Side-chain replacements in a minibinder against meiosis-specific nuclear structural protein 1

A lone tryptophan marks the largely helical site examined here on meiosis-specific nuclear structural protein 1 from Euteleostomi (the sequence may be one domain of the protein). All structures and binding changes were computed from modelled interfaces, and none was measured.

Target: MRARMMRARTREERMFKQIFEEGIELQKARFREERAYAKELRQEHQRKHRDELESMENYYKNQFSLLAETLAQERHEIQVRKKAQEKALQKMKRELRSKMEREIGELQKIIIQNDDDDYFWDLEAERLRGKVQMASFQYSTSHLP

Starting binder: GDDDDDEEKRKKIKQTMTILLIQLRQAIFNLQVAVNDPDVTDKEVAKILAEIMLLLELLKLYKKLKKNGGNDEKVEKEIAKTYKELIKVLKQ

The 92-residue binder met the target mainly through its first two helices, with Met17, Leu21 and Leu59 against the target's tryptophan, Trp121. Each trial altered the template, meaning the best design up to that point.

Trial 1. R25K replaced a first-helix arginine that formed salt bridges with target Glu103 and Glu124 and packed against Leu107 and Leu128, near the like charges of Arg127 and Lys131. The change seemed to hurt predicted binding. No reliable binding geometry emerged. Lysine kept the charge, so the missing feature may have been arginine's broad, flat end group or its reach.

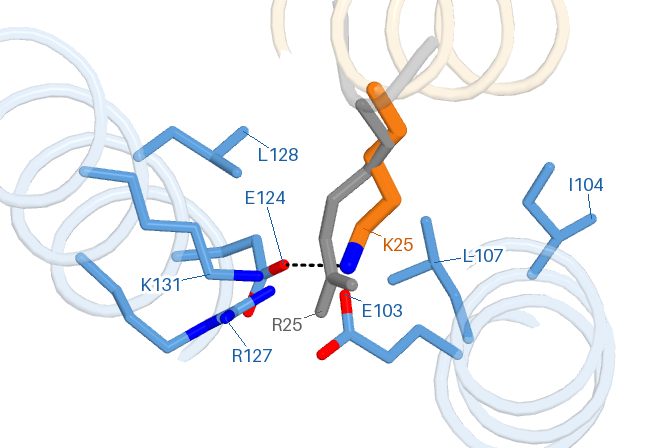
R25K near target Glu103, Leu107, Glu124 and Leu128, with the old side chain gray, the new one orange and target residues blue. Only one of the repeated predictions is pictured each time, with dashes for its possible hydrogen bonds; the discussion ignores those that don't recur across predictions.

Trial 2. F29M replaced a first-helix ring lying against target Leu96, Arg97 and Met100. The complex was predicted to form much less readily, and the binder's placement was uncertain. Methionine is also hydrophobic, which suggested that this patch needed the rigid face of a ring.

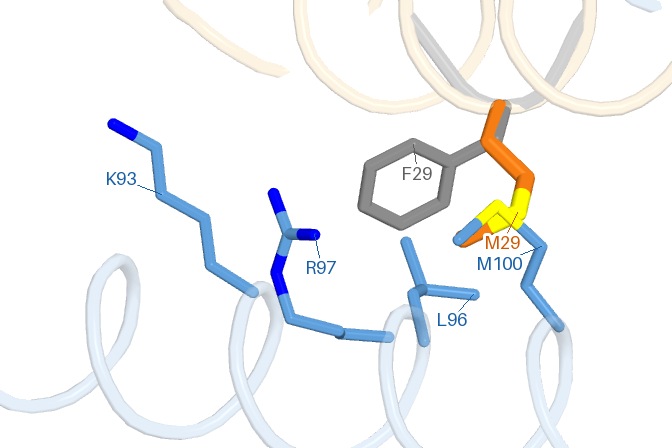
F29M beside target Lys93, Leu96, Arg97 and Met100.

Trial 3. I22T altered a first-helix residue packed against target Ile104 and Gln108. The variant showed a large loss in computed affinity and no dependable pose. The smaller, more polar threonine probably covered Ile104 poorly.

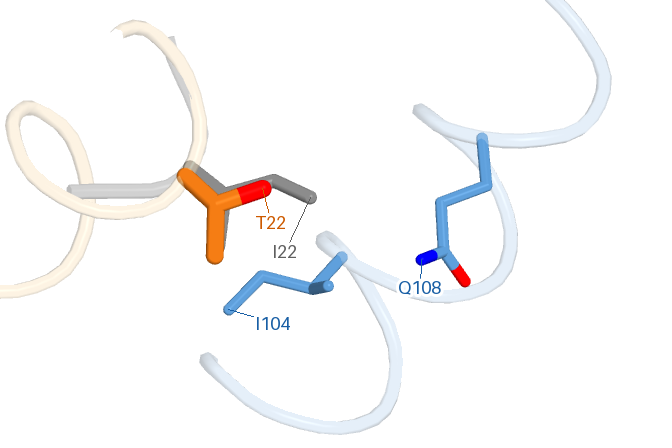
I22T beside target Ile104 and Gln108.

Trial 4. P38Q replaced a proline in the loop between the first two helices, where it had no consistent target contact. The change seemed to help predicted binding, and the variant became the template. Gln38 only grazed target His143, while binder Lys66 lost its salt bridge with Asp116. These contacts did not explain the gain, although a less constrained loop may have contributed.

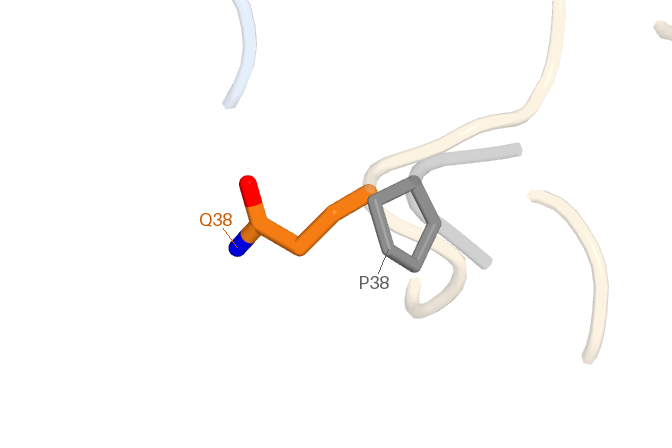
P38Q, with no target residue close enough to be drawn.

Trial 5. L59A shortened a second-helix leucine resting on target Trp121. The complex was expected to form far less readily, and its arrangement could not be established. A single methyl group probably left much of the indole ring uncovered.

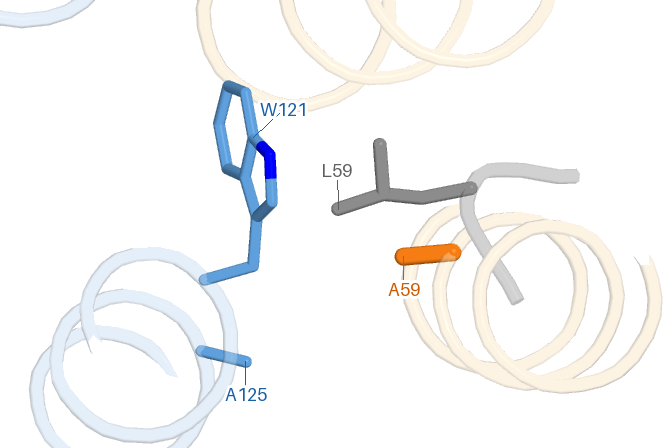
L59A beside target Trp121 and Ala125.

Trial 6. L56K replaced a second-helix leucine that packed against target Arg129 in the starting design. The variant showed a steep loss in modelled affinity, with no trustworthy pose. Lysine likely gave up nonpolar packing while bringing a positive charge close to the arginine.

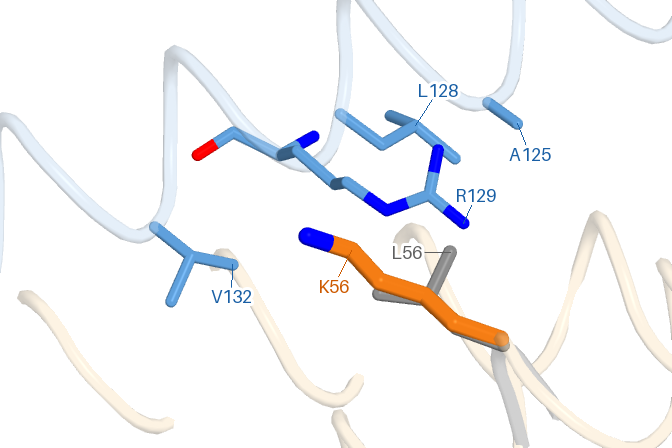
L56K beside target Ala125, Leu128, Arg129 and Val132.

Trial 7. D37L and V40D altered the binder's loop, where Asp37 touched target Leu89 and Val40 touched Tyr139. The pair seemed to hurt predicted binding badly, leaving the binder without a settled position. A charge against the tyrosine ring or a distorted loop could have been responsible, but the replacements were not tested separately.

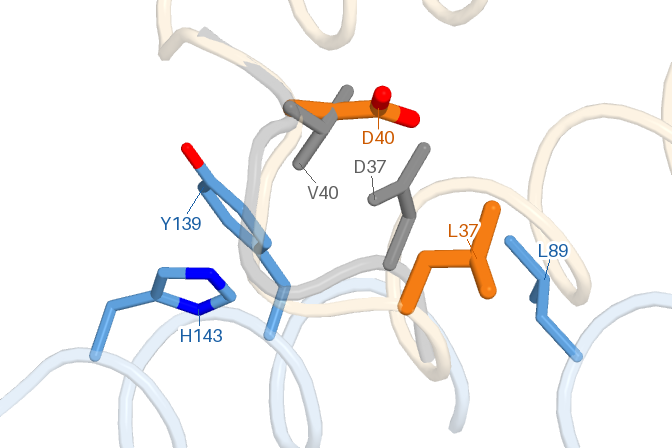
D37L and V40D near target Leu89, Tyr139 and His143.

Trial 8. I28V trimmed a first-helix residue packed against target Leu128 and Val132, and K88E reversed a third-helix charge with no consistent target contact. The complex was predicted to form much less readily, and no firm geometry was obtained. Looser packing at position 28 was the more direct explanation, but an effect of Glu88 on the binder could not be excluded.

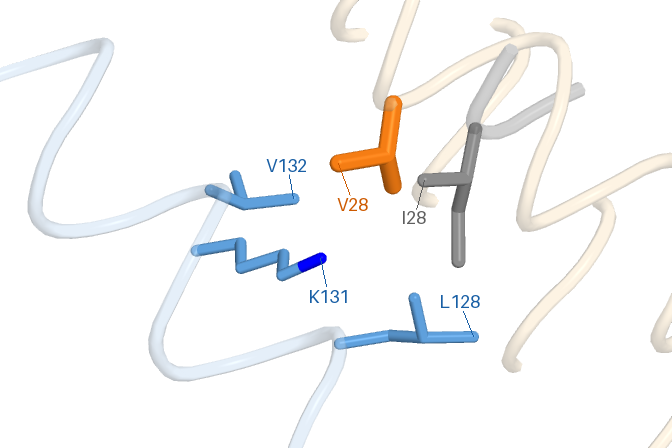
I28V beside target Leu128, Lys131 and Val132.

Trial 9. D42Y replaced an aspartate near the start of the second helix that hydrogen-bonded to target Tyr139. The variant showed a large loss in predicted affinity and could not be placed with confidence. The bulky ring probably could not reproduce the short polar link.

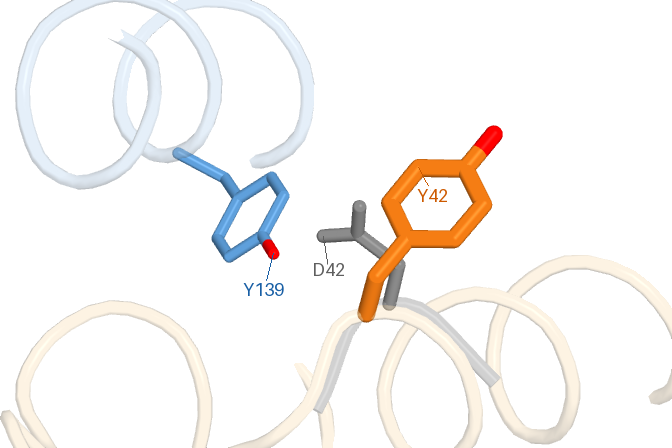
D42Y beside target Tyr139.

Trial 10. R10F removed a first-helix salt bridge with target Asp116, and R25K again replaced the arginine spanning Glu103 and Glu124. Together they seemed to hurt modelled binding severely, and the pose was unresolved. Phenylalanine cannot pair with an acid, which may have compounded the loss seen with R25K in trial 1, but R10F was never tested alone.

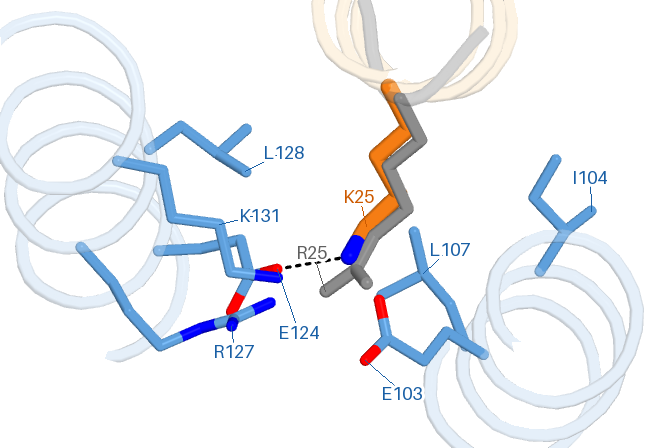
R25K near target Glu103, Leu107, Glu124 and Leu128.

Trial 11. I52L exchanged a second-helix residue lying against target Val132 for its isomer. The complex was expected to form far less readily, and no reliable arrangement was found. With size and hydrophobicity preserved, the position of the side-chain branch probably mattered, either at Val132 or within the binder.

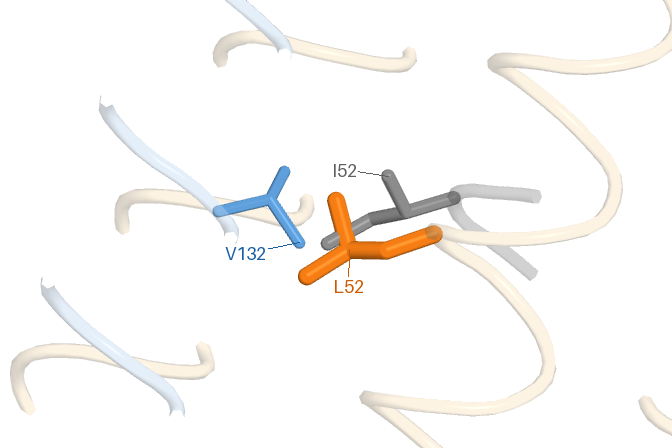
I52L beside target Val132.

Trial 12. F29Y added a hydroxyl to the ring against target Leu96, Arg97 and Met100, and V40A shortened the loop residue against Tyr139. The variant showed a gain in computed affinity and became the template, carrying both replacements forward. Tyr29 kept the ring's packing and hydrogen-bonded to the backbone of target Lys93. Ala40 lightly brushed Tyr139 and His143, and the backbone of binder Asp37 gained a hydrogen bond to His143. The hydroxyl, a resettled loop or both could have produced the gain.

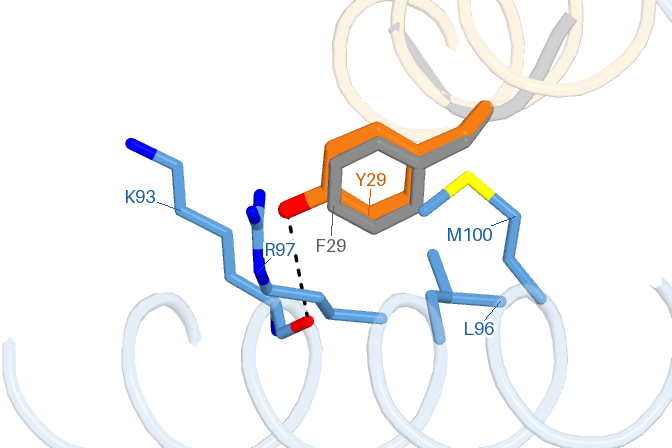
F29Y beside target Lys93, Leu96, Arg97 and Met100.

Trial 13. D42L and L49Y altered the second helix, where Asp42 hydrogen-bonded to target Tyr139 through side chain and backbone, and Leu49 had slight contact with Val132 and Ser136. The pair seemed to hurt predicted binding greatly and gave no credible pose. Leucine lacks aspartate's polar end, and tyrosine may have crowded position 49, but their shares were unknown.

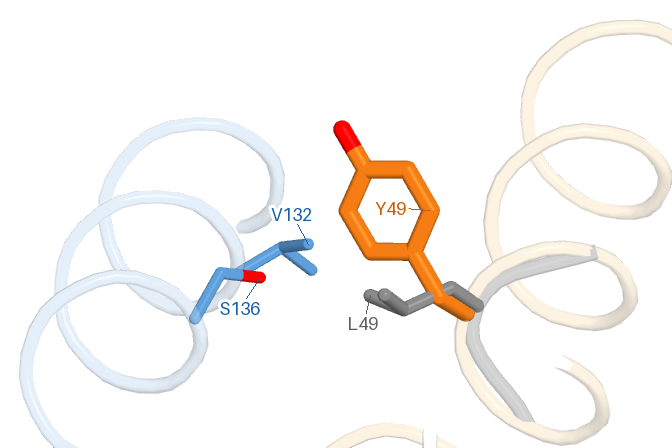
L49Y beside target Val132 and Ser136.

Trial 14. L49E put an acid in place of the same leucine at the edge of target Val132 and Ser136. The complex was predicted to form much less readily. Glu49 hydrogen-bonded to Ser136, but binder Asp37 lost its backbone bond to His143, and binder Lys66 lost a salt bridge with Asp118. The new bond probably did not repay these losses and the cost of a charge in partly nonpolar surroundings.

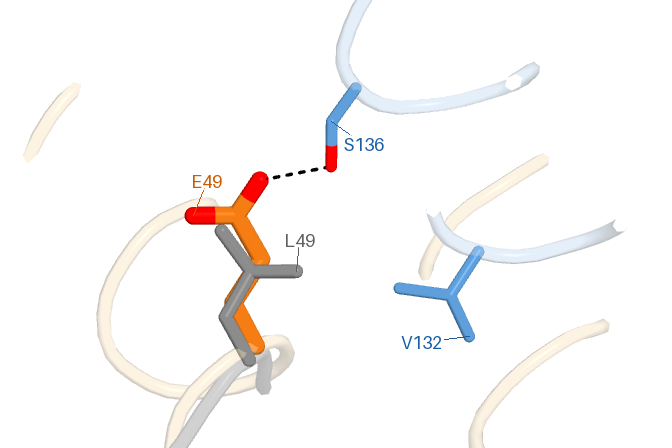
L49E beside target Val132 and Ser136.

Trial 15. Y29L removed the first-helix ring that met target Leu96, Arg97, Met100 and the Lys93 backbone, and V35L enlarged a residue packed against Ala135, Gln138 and Tyr139. The variant showed a large loss in modelled affinity, with its placement in doubt. Loss of the ring would fit trial 2, although crowding at position 35 was also possible.

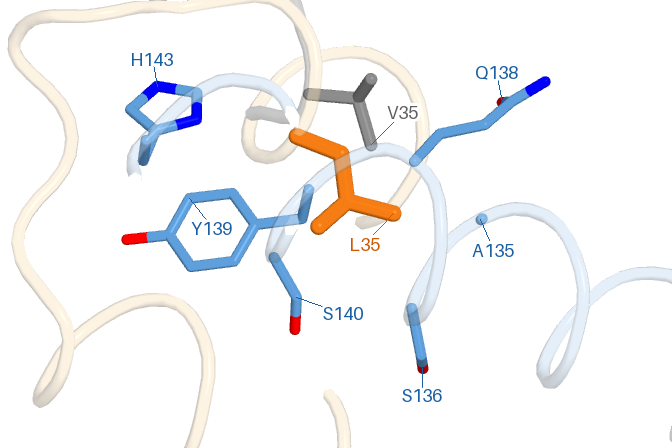
V35L beside target Ala135, Gln138 and Tyr139.

Trial 16. M17T replaced the first-helix methionine resting on target Trp121. The change seemed to hurt predicted binding sharply, and no dependable geometry remained. Threonine was probably too short and polar to cover the ring, echoing the shortening of binder Leu59.

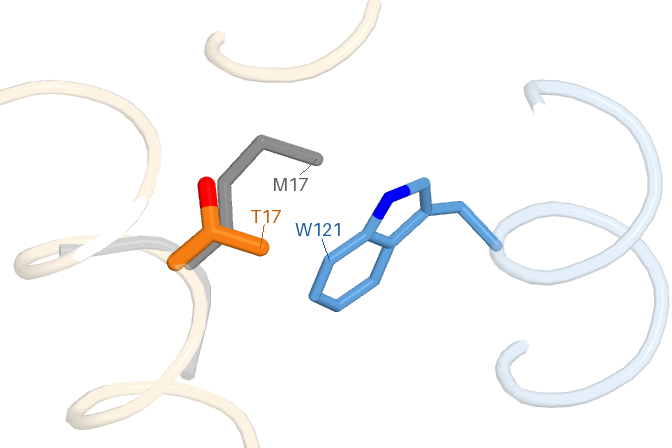
M17T beside target Trp121.

Trial 17. Q32Y replaced a first-helix glutamine in marginal contact with target Leu96. The complex was expected to form far less readily, and the pose was indeterminate. So slight an original contact did not explain the loss, but the ring may have been too bulky for the space.

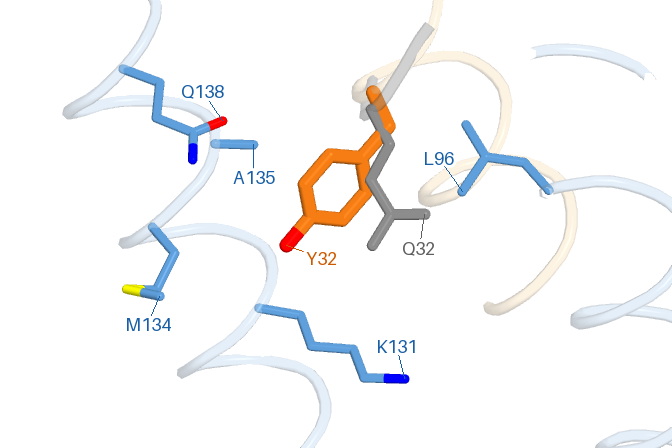
Q32Y near target Leu96, Lys131, Met134, Ala135 and Gln138.

Trial 18. K14Y replaced a first-helix lysine salt-bridged to target Asp115 and Asp116, and Y29D replaced the ring against Leu96, Arg97, Met100 and the Lys93 backbone. The variant showed a heavy loss in computed affinity and no secure placement. Either the missing charge at the acidic loop or an acid on the largely nonpolar patch could have accounted for it.

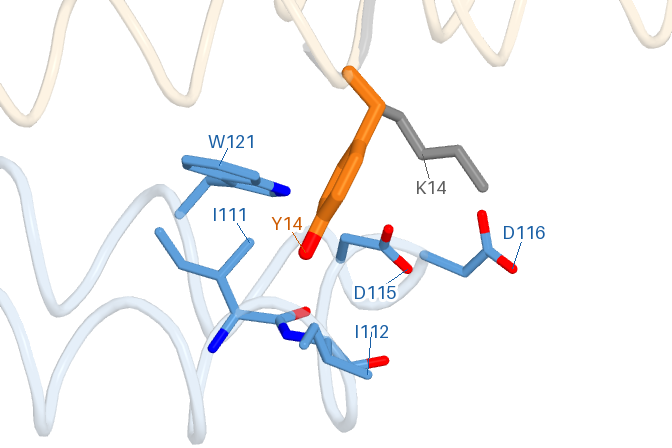
K14Y near target Ile111, Asp115, Asp116 and Trp121.

Trial 19. R25Y replaced the first-helix arginine that paired with target Glu103 and Glu124 and packed against Ile104, Leu107 and Leu128, close to Arg127 and Lys131. The change seemed to help predicted binding and was retained. Tyr25 packed against Glu103, Ile104, Leu107 and Leu128 and hydrogen-bonded to Glu124 and Arg127, while binder Ile22 lost contact with Gln108. The ring probably kept a flat packing surface and a polar tip while relieving repulsion from the basic neighbours. Lysine, in trial 1, had offered neither the flat surface nor that relief.

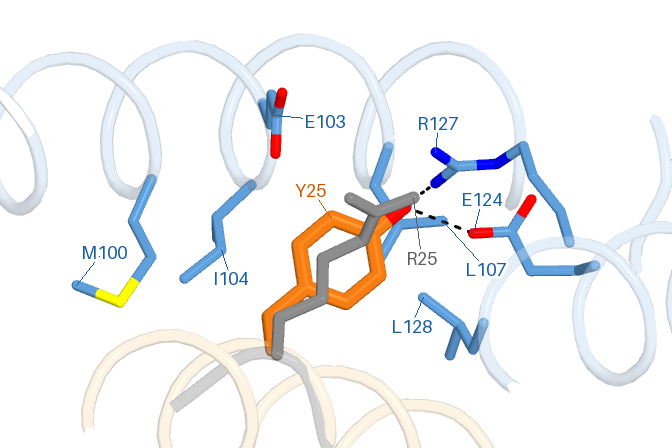
R25Y near target Glu103, Ile104, Leu107, Glu124, Arg127 and Leu128.

The best design overall came from trial 19 and carried R25Y, F29Y, P38Q and V40A. It was predicted to bind far better than the starting binder, through a confidently modelled interface. Tyr29 kept its packing there, although its hydrogen bond to target Lys93 was no longer evident.

Final binder: GDDDDDEEKRKKIKQTMTILLIQLYQAIYNLQVAVNDQDATDKEVAKILAEIMLLLELLKLYKKLKKNGGNDEKVEKEIAKTYKELIKVLKQ

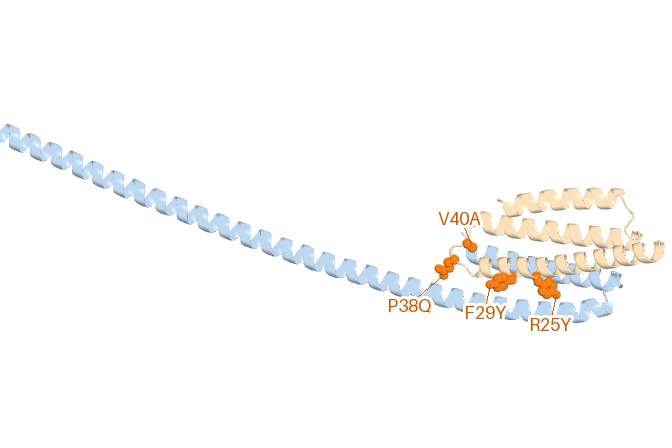
The whole final complex, with the target pale blue, the binder pale orange and side chains that differ from the start shown as orange spheres.

Overall, the predictions favored closely fitted nonpolar side chains along the target's helices: binder Met17 and Leu59 on Trp121, Ile22 on Ile104, Ile52 on Val132, and Leu56 near Ala125. Binder Leu21 and Ile28 also belonged to this surface, but neither was tested alone. Two positions suited aromatic rings, with tyrosine at 25 between the target's leucines and charged residues, and tyrosine or phenylalanine at 29 against Leu96, Arg97 and Met100.

At the edges, the predictions favored Asp42 against target Tyr139 and a loop with glutamine at 38, with alanine at 40 supported only alongside Tyr29. Binder Arg10, Lys14, Lys63 and Lys66 matched the target's acidic stretch from Asp115 to Asp122, although their individual value was not established. The predictions argued against shortening the nonpolar contacts, placing charges at 49 or 56, adding a bulky ring at 32 or 42, and assuming that similar residues, such as leucine for Ile52 or lysine for Arg25, were interchangeable.